Side-chain changes in a minibinder against a cupin barrel protein

The target was a Cupin 2 conserved barrel domain-containing protein from the Bacteroidota/Chlorobiota group. Its binding site combined an N-terminal stretch with several loops and strands, presenting a mix of aromatic rings, positively charged side chains and exposed backbone.

The target sequence, which may be one domain of the protein: MTTSKREDVSQSEKAYIDSLITKYLNIRTIHFGDSPREAIRYDKRPQMYGGEGVVYLLQMFAEGELVNNRIGAYMILPTSDDSIGFHTHGSRNEQEIYVILEGVGQYLEKDSWESPEKKHEVVKGNITTMMGKGFHGIKNIGESPLIIFVITTNEKKVRSVSVDTGI

The starting design, a 74-residue helical minibinder: GVELTAGMLDFFKHIGNQVLDDYEYDGKIKDPESVSRNYADLASDFEIIMLNNVPEEVADALLALFKAELDKLR

Predicted complex (target, then binder):
Amino acid sequence: MTTSKREDVSQSEKAYIDSLITKYLNIRTIHFGDSPREAIRYDKRPQMYGGEGVVYLLQMFAEGELVNNRIGAYMILPTSDDSIGFHTHGSRNEQEIYVILEGVGQYLEKDSWESPEKKHEVVKGNITTMMGKGFHGIKNIGESPLIIFVITTNEKKVRSVSVDTGI
Amino acid sequence: GVELTAGMLDFFKHIGNQVLDDYEYDGKIKDPESVSRNYADLASDFEIIMLNNVPEEVADALLALFKAELDKLR
């Protein structure tokens, strides 16, 4: 069994990522009473979840700053065919949202591992969401970088209503 | 008793790799000791995904395979 762990991002790679981002976006986090800040951590994930090429993540929040979620980050798929393979958030009971900020993506989803793929072309301004039990992935199919802001949130647990309780 | 198809084994491999990758990415797994510390959580995460996607008897068989892989790593 093999894994794709986080790799170090060199200073030259940080400069490359920054040049990609600043060409299209003016990124920063603004919060009350403080100066704006830039990305806290740069991550590199080659063949993310069995995808192609490389995905860069710019983590915008420190651990613990996000009350009910794990992720608030930019994801950058720099070149055509860079992709995030099918993956699920079912063990975490979390919803994942992509906000497309630049580029052209092919968003893929499956209700289960054996289900047929559902395909959606996504562009700037489009928003995807996937509930934790499903599988999703995305591929850069354009000529420019695919830039996404990703947010996770915990799924709301549906309160069970027993018929035997007379409610 | 349960016969595992090639498709079920492909699913097993993909999800087993995902579960391990997520823990490595989060910095929870670096060495055999950290696999042991996270053993129950790794197995639980894998089991939940299996039960969402395959019948219980198949999930039990795939979970046993995943635990055997974890034992090799710790």
């Amino acid at each position: 069994m093999t894994t794709s762990k986080r790799e170090d991002v060199s200073q030259s790679e940080k400069a490359y990522i920054d040049s990609l981002i600043t060409k299209y976006l003016n990124i920063r986090t603004i919060h009350f009473g403080d100066s704006p800040r830039e990305a806290i951590r740069y991550d590199k994930r080659p063949q993310m979840y069995g995808g192609e090429g490389v995905v860069y993540l710019l983590q915008m929040f420190a651990e613990g700053e996000l009350v009910n979620n794990r992720i608030g980050a930019y994801m950058i798929l720099p070149t055509s065919d860079d992709s995030i393979g099918f993956h699920t958030h079912g063990s975490r009971n979390e919803q994942e949202i992509y906000v497309i900020l630049e580029g052209v993506g092919q968003y893929l989803e499956k209700d289960s591992w054996e289900s047929p793929e559902k395909k959606h072309e996504v562009v700037k301004g489009n928003i995807t969401t996937m509930m934790g039990k499903g599988f999703h992935g995305i591929k850069n199919i354009g000529e420019s970088p695919l830039i996404i802001f990703v947010i996770t949130t915990n799924e709301k647990k549906v309160r069970s209503v027993s018929v035997d309780t007379g409610i | 008793g349960v016969e595992l198809t090639a498709g079920m084994l492909d699913f097993f491999k993909h999800i087993g790799n995902q579960v391990l990758d997520d823990y490595e990415y989060d910095g929870k797994i670096k060495d055999p000791e950290s696999v042991s510390r996270n053993y129950a959580d790794l197995a639980s995460d894998f089991e939940i995904i299996m039960l969402n996607n395959v019948p219980e008897e198949v999930a039990d068989a795939l979970l046993a395979l995943f635990k055997a892989e974890l034992d090799k790593l710790r």

All structures and binding effects here were predicted by a model, and experiments might show something different.

Helix 1 of the starting binder made most of the contacts, reaching from target W113 and F135 past Y49 to R45 and R6. Helix 2 lay against target T88, S91 and K133, and helix 3 met target M1. Each design below was made from, and compared with, the best one up to that point, called the working design.

Design 1 carried N17S+Q18L and was expected to reduce affinity sharply. Binder N17 had hydrogen-bonded to the backbone of target T2, while binder Q18 had rested against target Y49 and H87 and bonded to the backbone of T88. The variant could not be placed reliably on the target. Serine has less reach than asparagine, and leucine's side chain cannot hydrogen-bond, so either mutation may have contributed.

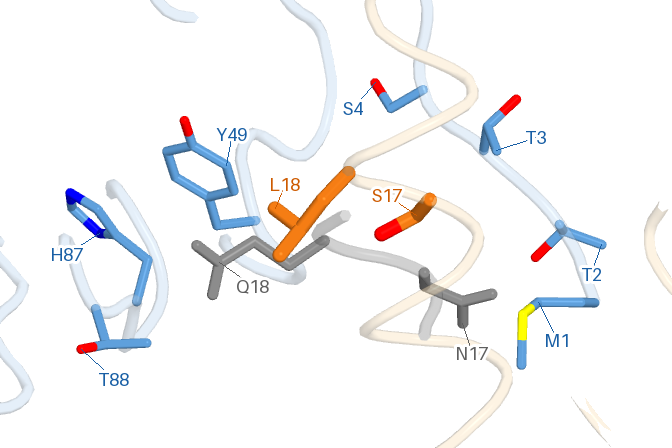
N17S+Q18L overlaid on the earlier pose near target T2, Y49, H87 and T88, with old side chains in gray, new ones in orange and target residues in blue. Here and below, any dashes link polar atoms that lie close in one sampled model; the text goes by what most predictions agree on, which may be fewer bonds.

A large drop in affinity was also predicted for design 2, H14W. The binder's histidine had leaned on target W113 and hydrogen-bonded to the backbone of target F86. With tryptophan, no convincing binding arrangement emerged. The larger ring probably could not fit the same space while keeping that bond.

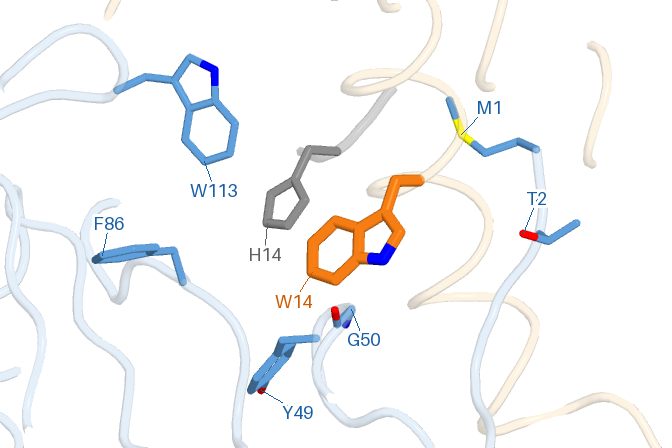
H14W overlaid on the earlier pose, beside target Y49, F86 and W113.

Design 3, Y25F+N53Q, was expected to reduce affinity greatly. Binder Y25 had nestled among target R6, D43 and R45, with side-chain hydrogen bonds to D43 and Q59. On helix 2, binder N53 had bonded to the backbone of target W113 and touched F135. One mutation removed a hydroxyl and the other lengthened an amide side chain, but the modelled complex was too uncertain to separate their effects.

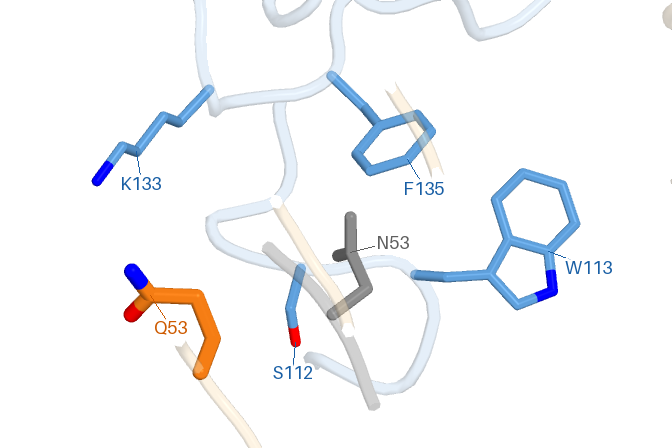
N53Q overlaid on the earlier pose, near target S112, W113, K133 and F135.

Design 4 tested Y25F alone, and predicted affinity again fell steeply. Phenylalanine keeps the ring and could in principle keep the binder's backbone bond to target R6, but it lacks the hydroxyl that had reached target D43 and Q59. No dependable pose remained, suggesting that the hydroxyl helped anchor this end of helix 1. Since Y25F sufficed for a large loss, the effect of N53Q stayed unknown.

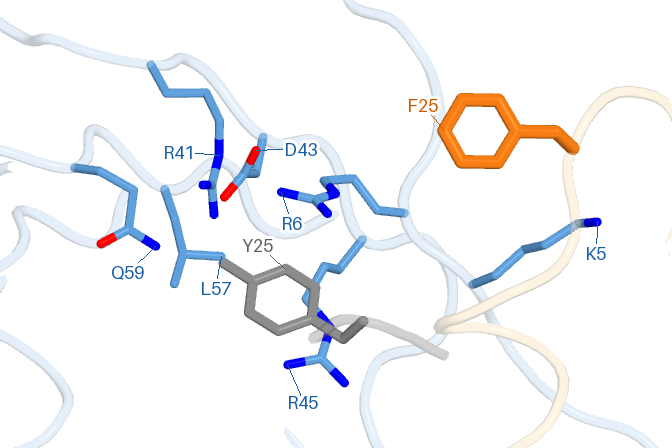
Y25F overlaid on the earlier pose, among target R6, D43, R45 and Q59.

With I48Y, design 5 was expected to bind far more weakly. Binder I48, on helix 2, had sat against target S91, and the tyrosine variant had no well-defined position on the target. A long aromatic side chain may have been too bulky where the helix approached this loop.

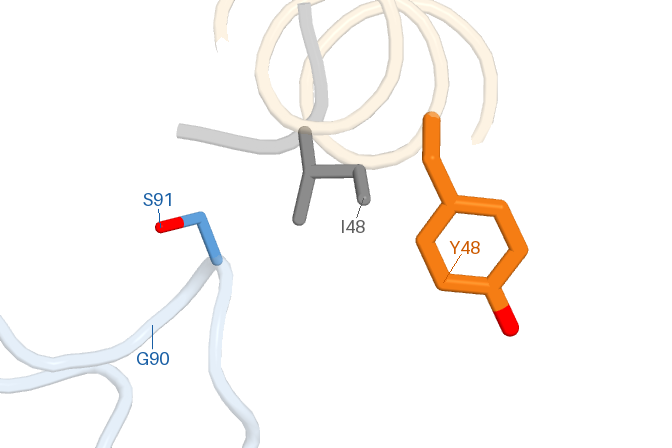
I48Y overlaid on the earlier pose, next to target G90 and S91.

Design 6 combined F11I+D45L, a pair expected to reduce affinity severely. Binder F11 had lain against target W113 and F135, and binder D45 against target S91. Isoleucine branches close to the backbone and may have fitted poorly, or leucine may have been a bad partner for a polar loop. Without a trustworthy structure, neither could be singled out.

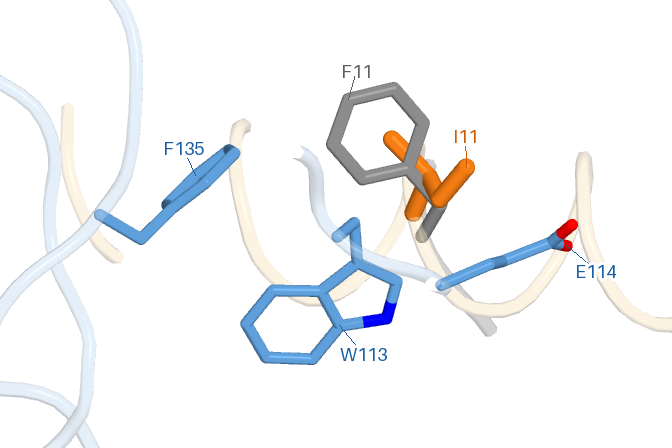
F11I with target W113, E114 and F135.

In design 7, E69Q brought a large predicted loss of affinity. Binder E69, on helix 3, had touched target M1, and the variant's placement was unresolved. Glutamine has almost the same shape, which hinted that the negative charge mattered near the target's N-terminus, but the contact alone did not explain so large an effect.

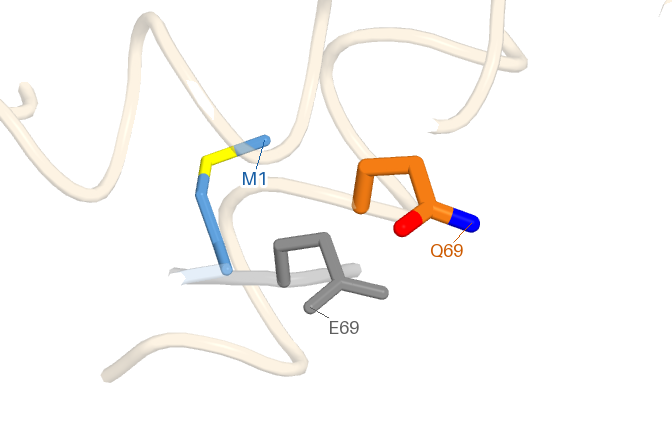
E69Q overlaid on the earlier pose, beside target M1.

Design 8, D21E, was expected to enhance affinity. Binder D21 had touched target S4 and formed a salt bridge with target R45. Glutamate kept that bridge and also reached target Y49, resting against it and hydrogen-bonding to its backbone. The extra methylene apparently let the same charge serve both parts of the site. This became the working design.

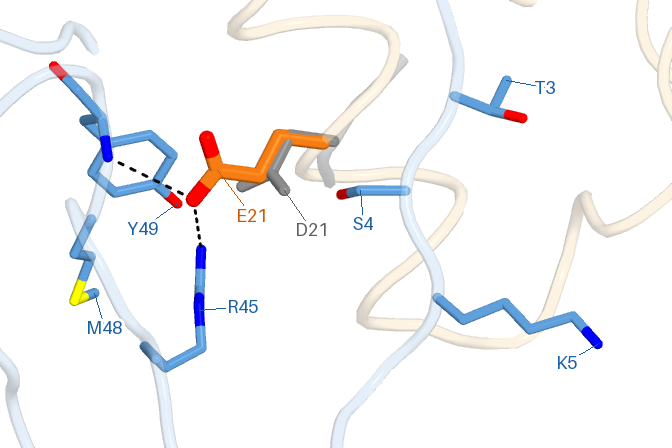
D21E among target S4, R45, M48 and Y49.

Adding I48A in design 9 was expected to reduce affinity substantially. Alanine lost the isoleucine's contact with target S91 and found no lasting replacement. The binder shifted, and its E24 lost contact with target K5. Taken with I48Y, this suggested that position 48 needed a side chain of intermediate size to seat helix 2.

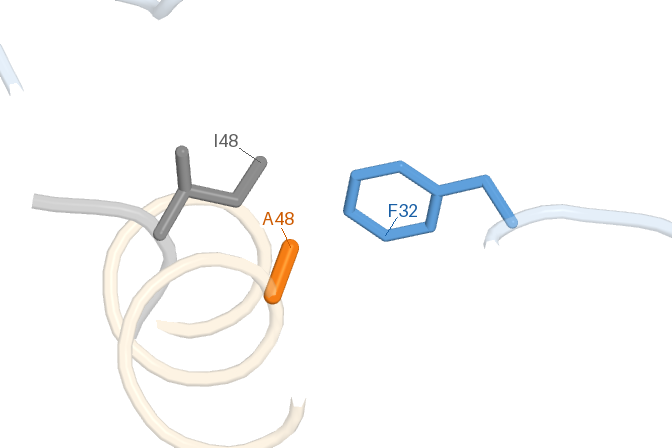
I48A with target F32, the earlier binder overlaid on the variant's pose.

Design 10 introduced F11M+V54Y, and predicted affinity rose. Methionine took over the phenylalanine's contacts with target W113 and F135. In a binder loop, V54 had made no consistent contact, whereas Y54 hydrogen-bonded to target E114. Binder H14 also gained a bond to the backbone of target Y49. Both the tyrosine's reach and the methionine's flexibility were plausible contributors, and neither was tested alone. The pair joined D21E in the working design.

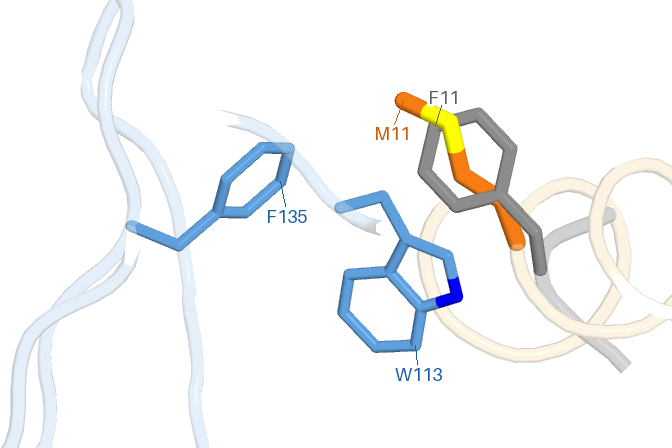
F11M beside target W113 and F135.

E21M+N52Y, in design 11, was expected to reduce affinity. Binder M21 still touched target Y49, but gave up the salt bridge with R45, the bond to the Y49 backbone and the contact with S4. Binder Y52 stayed against target K133 and also reached G90. Losing the carboxylate seemed the likelier cause, though the tyrosine could have played a part. Neither mutation was kept.

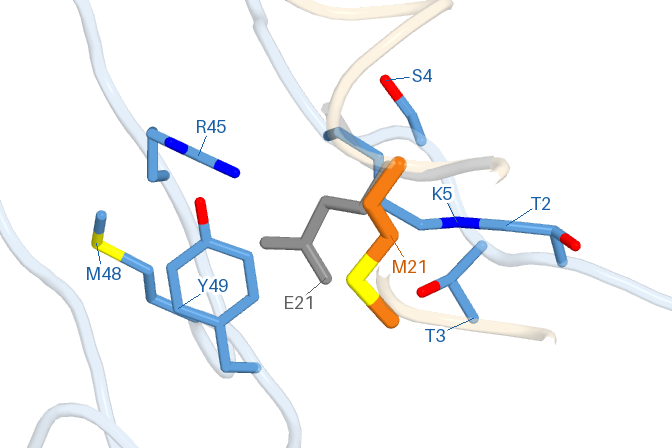
E21M near target S4, R45, M48 and Y49.

Design 12, E24Y, left predicted affinity about the same. Binder E24 had touched target K5, while tyrosine spread along target S4, K5 and R6 and hydrogen-bonded to the backbone of K5 and R6. Binder E21 also settled against target R45. However, binder N17 lost its bond to target T2, and binder Y25 lost both its bond and its packing with target D43. Gains and losses appeared to cancel, and the working design stood.

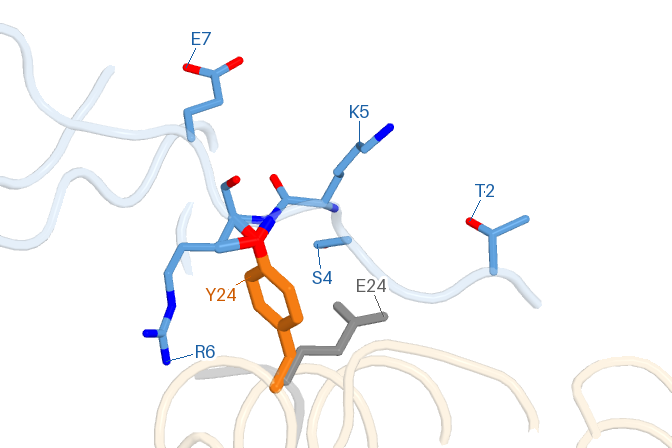
E24Y along target S4, K5 and R6.

Little change in affinity was expected from F12Y+N52D in design 13. Binder Y12 met target M1 as phenylalanine had, and binder D52 added a salt bridge to the existing contact with target K133. Charged groups must shed water to pair up, which may have offset the new attraction. These mutations were not carried forward.

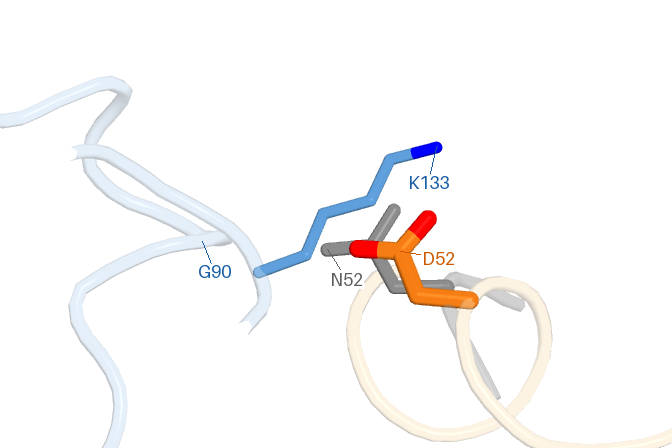
N52D with target G90 and K133.

Design 14, M11G+E24V, was expected to enhance affinity. Binder M11 had contacted target W113 and F135, whereas glycine only grazed W113, and binder I15 now lay against that ring. Binder V24 kept the contact with target K5 and added S4. As in design 12, binder N17 lost its bond to target T2, and binder Y25 parted from target D43. Glycine may have let helix 1 settle closer to the tryptophan, or valine may have suited the N-terminal stretch, but the contacts did not clearly explain the gain. Both mutations entered the working design.

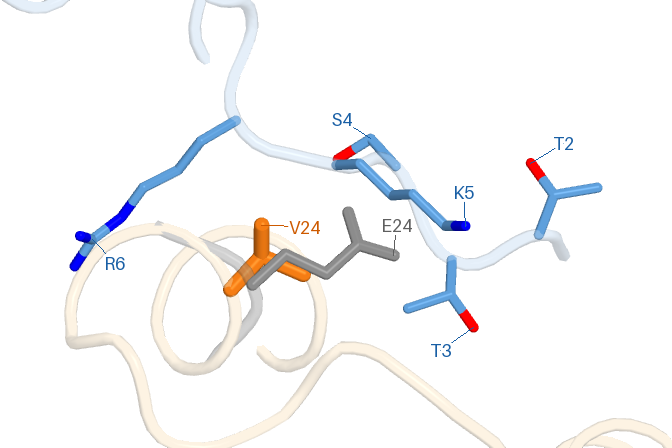
E24V alongside target S4, K5 and R6.

For design 15, N52S, predicted affinity was essentially unchanged. The binder's asparagine had rested on target K133, which the shorter serine hardly reached. Together with design 13, this implied that the contact contributed little. The working design kept N52.

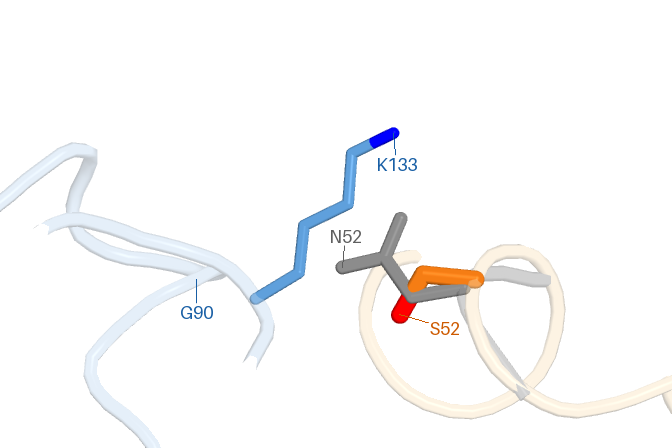
N52S near target G90 and K133.

Design 16 carried D10Y+I29N and was expected to reduce affinity. Binder Y10 made fuller contact with target W113 than aspartate had, and binder L73 gained contact with target M1. In a binder loop, N29 lost the isoleucine's faint contact with target T3. These changes did not account for the decline. A polar residue at position 29 might have unsettled the binder's own packing, but neither mutation was isolated, and neither was kept.

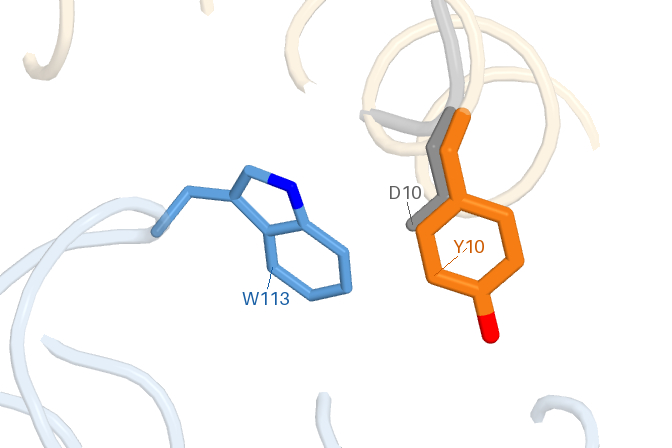
D10Y beside target W113.

The best overall was design 14, which differed from the start by F11G+D21E+E24V+V54Y and was expected to enhance affinity greatly over it, with a confidently modelled interface.

Its sequence: GVELTAGMLDGFKHIGNQVLEDYVYDGKIKDPESVSRNYADLASDFEIIMLNNYPEEVADALLALFKAELDKLR

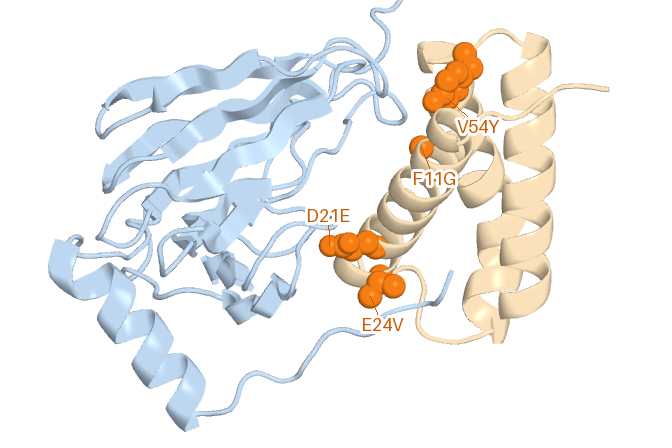
The whole final complex, with the target in pale blue, the binder in pale orange and the side chains that differ from the start as orange spheres.

Against this target, the predictions favored a first helix with precisely placed polar groups. Binder H14 bonded to the backbone of target Y49 and F86, and binder Q18 to that of target T88. Glutamate at binder position 21 linked target R45 and Y49, tyrosine at 25 lay against target R6 and R45, and binder D26, never varied, paired with target R70 and R92. On the other helices, the preferred residues were a medium-sized hydrophobic isoleucine at 48 against target S91 and a glutamate at 69 beside target M1.

The predictions also favored glycine at binder position 11, valine at 24 and a tyrosine at 54 reaching target E114, although each arrived with a second mutation. Position 52 tolerated other small polar residues. The changes to avoid were enlarging H14 to tryptophan, removing the Y25 hydroxyl, making I48 much larger or smaller, neutralizing E69 and, probably, giving up the negative charge at position 21.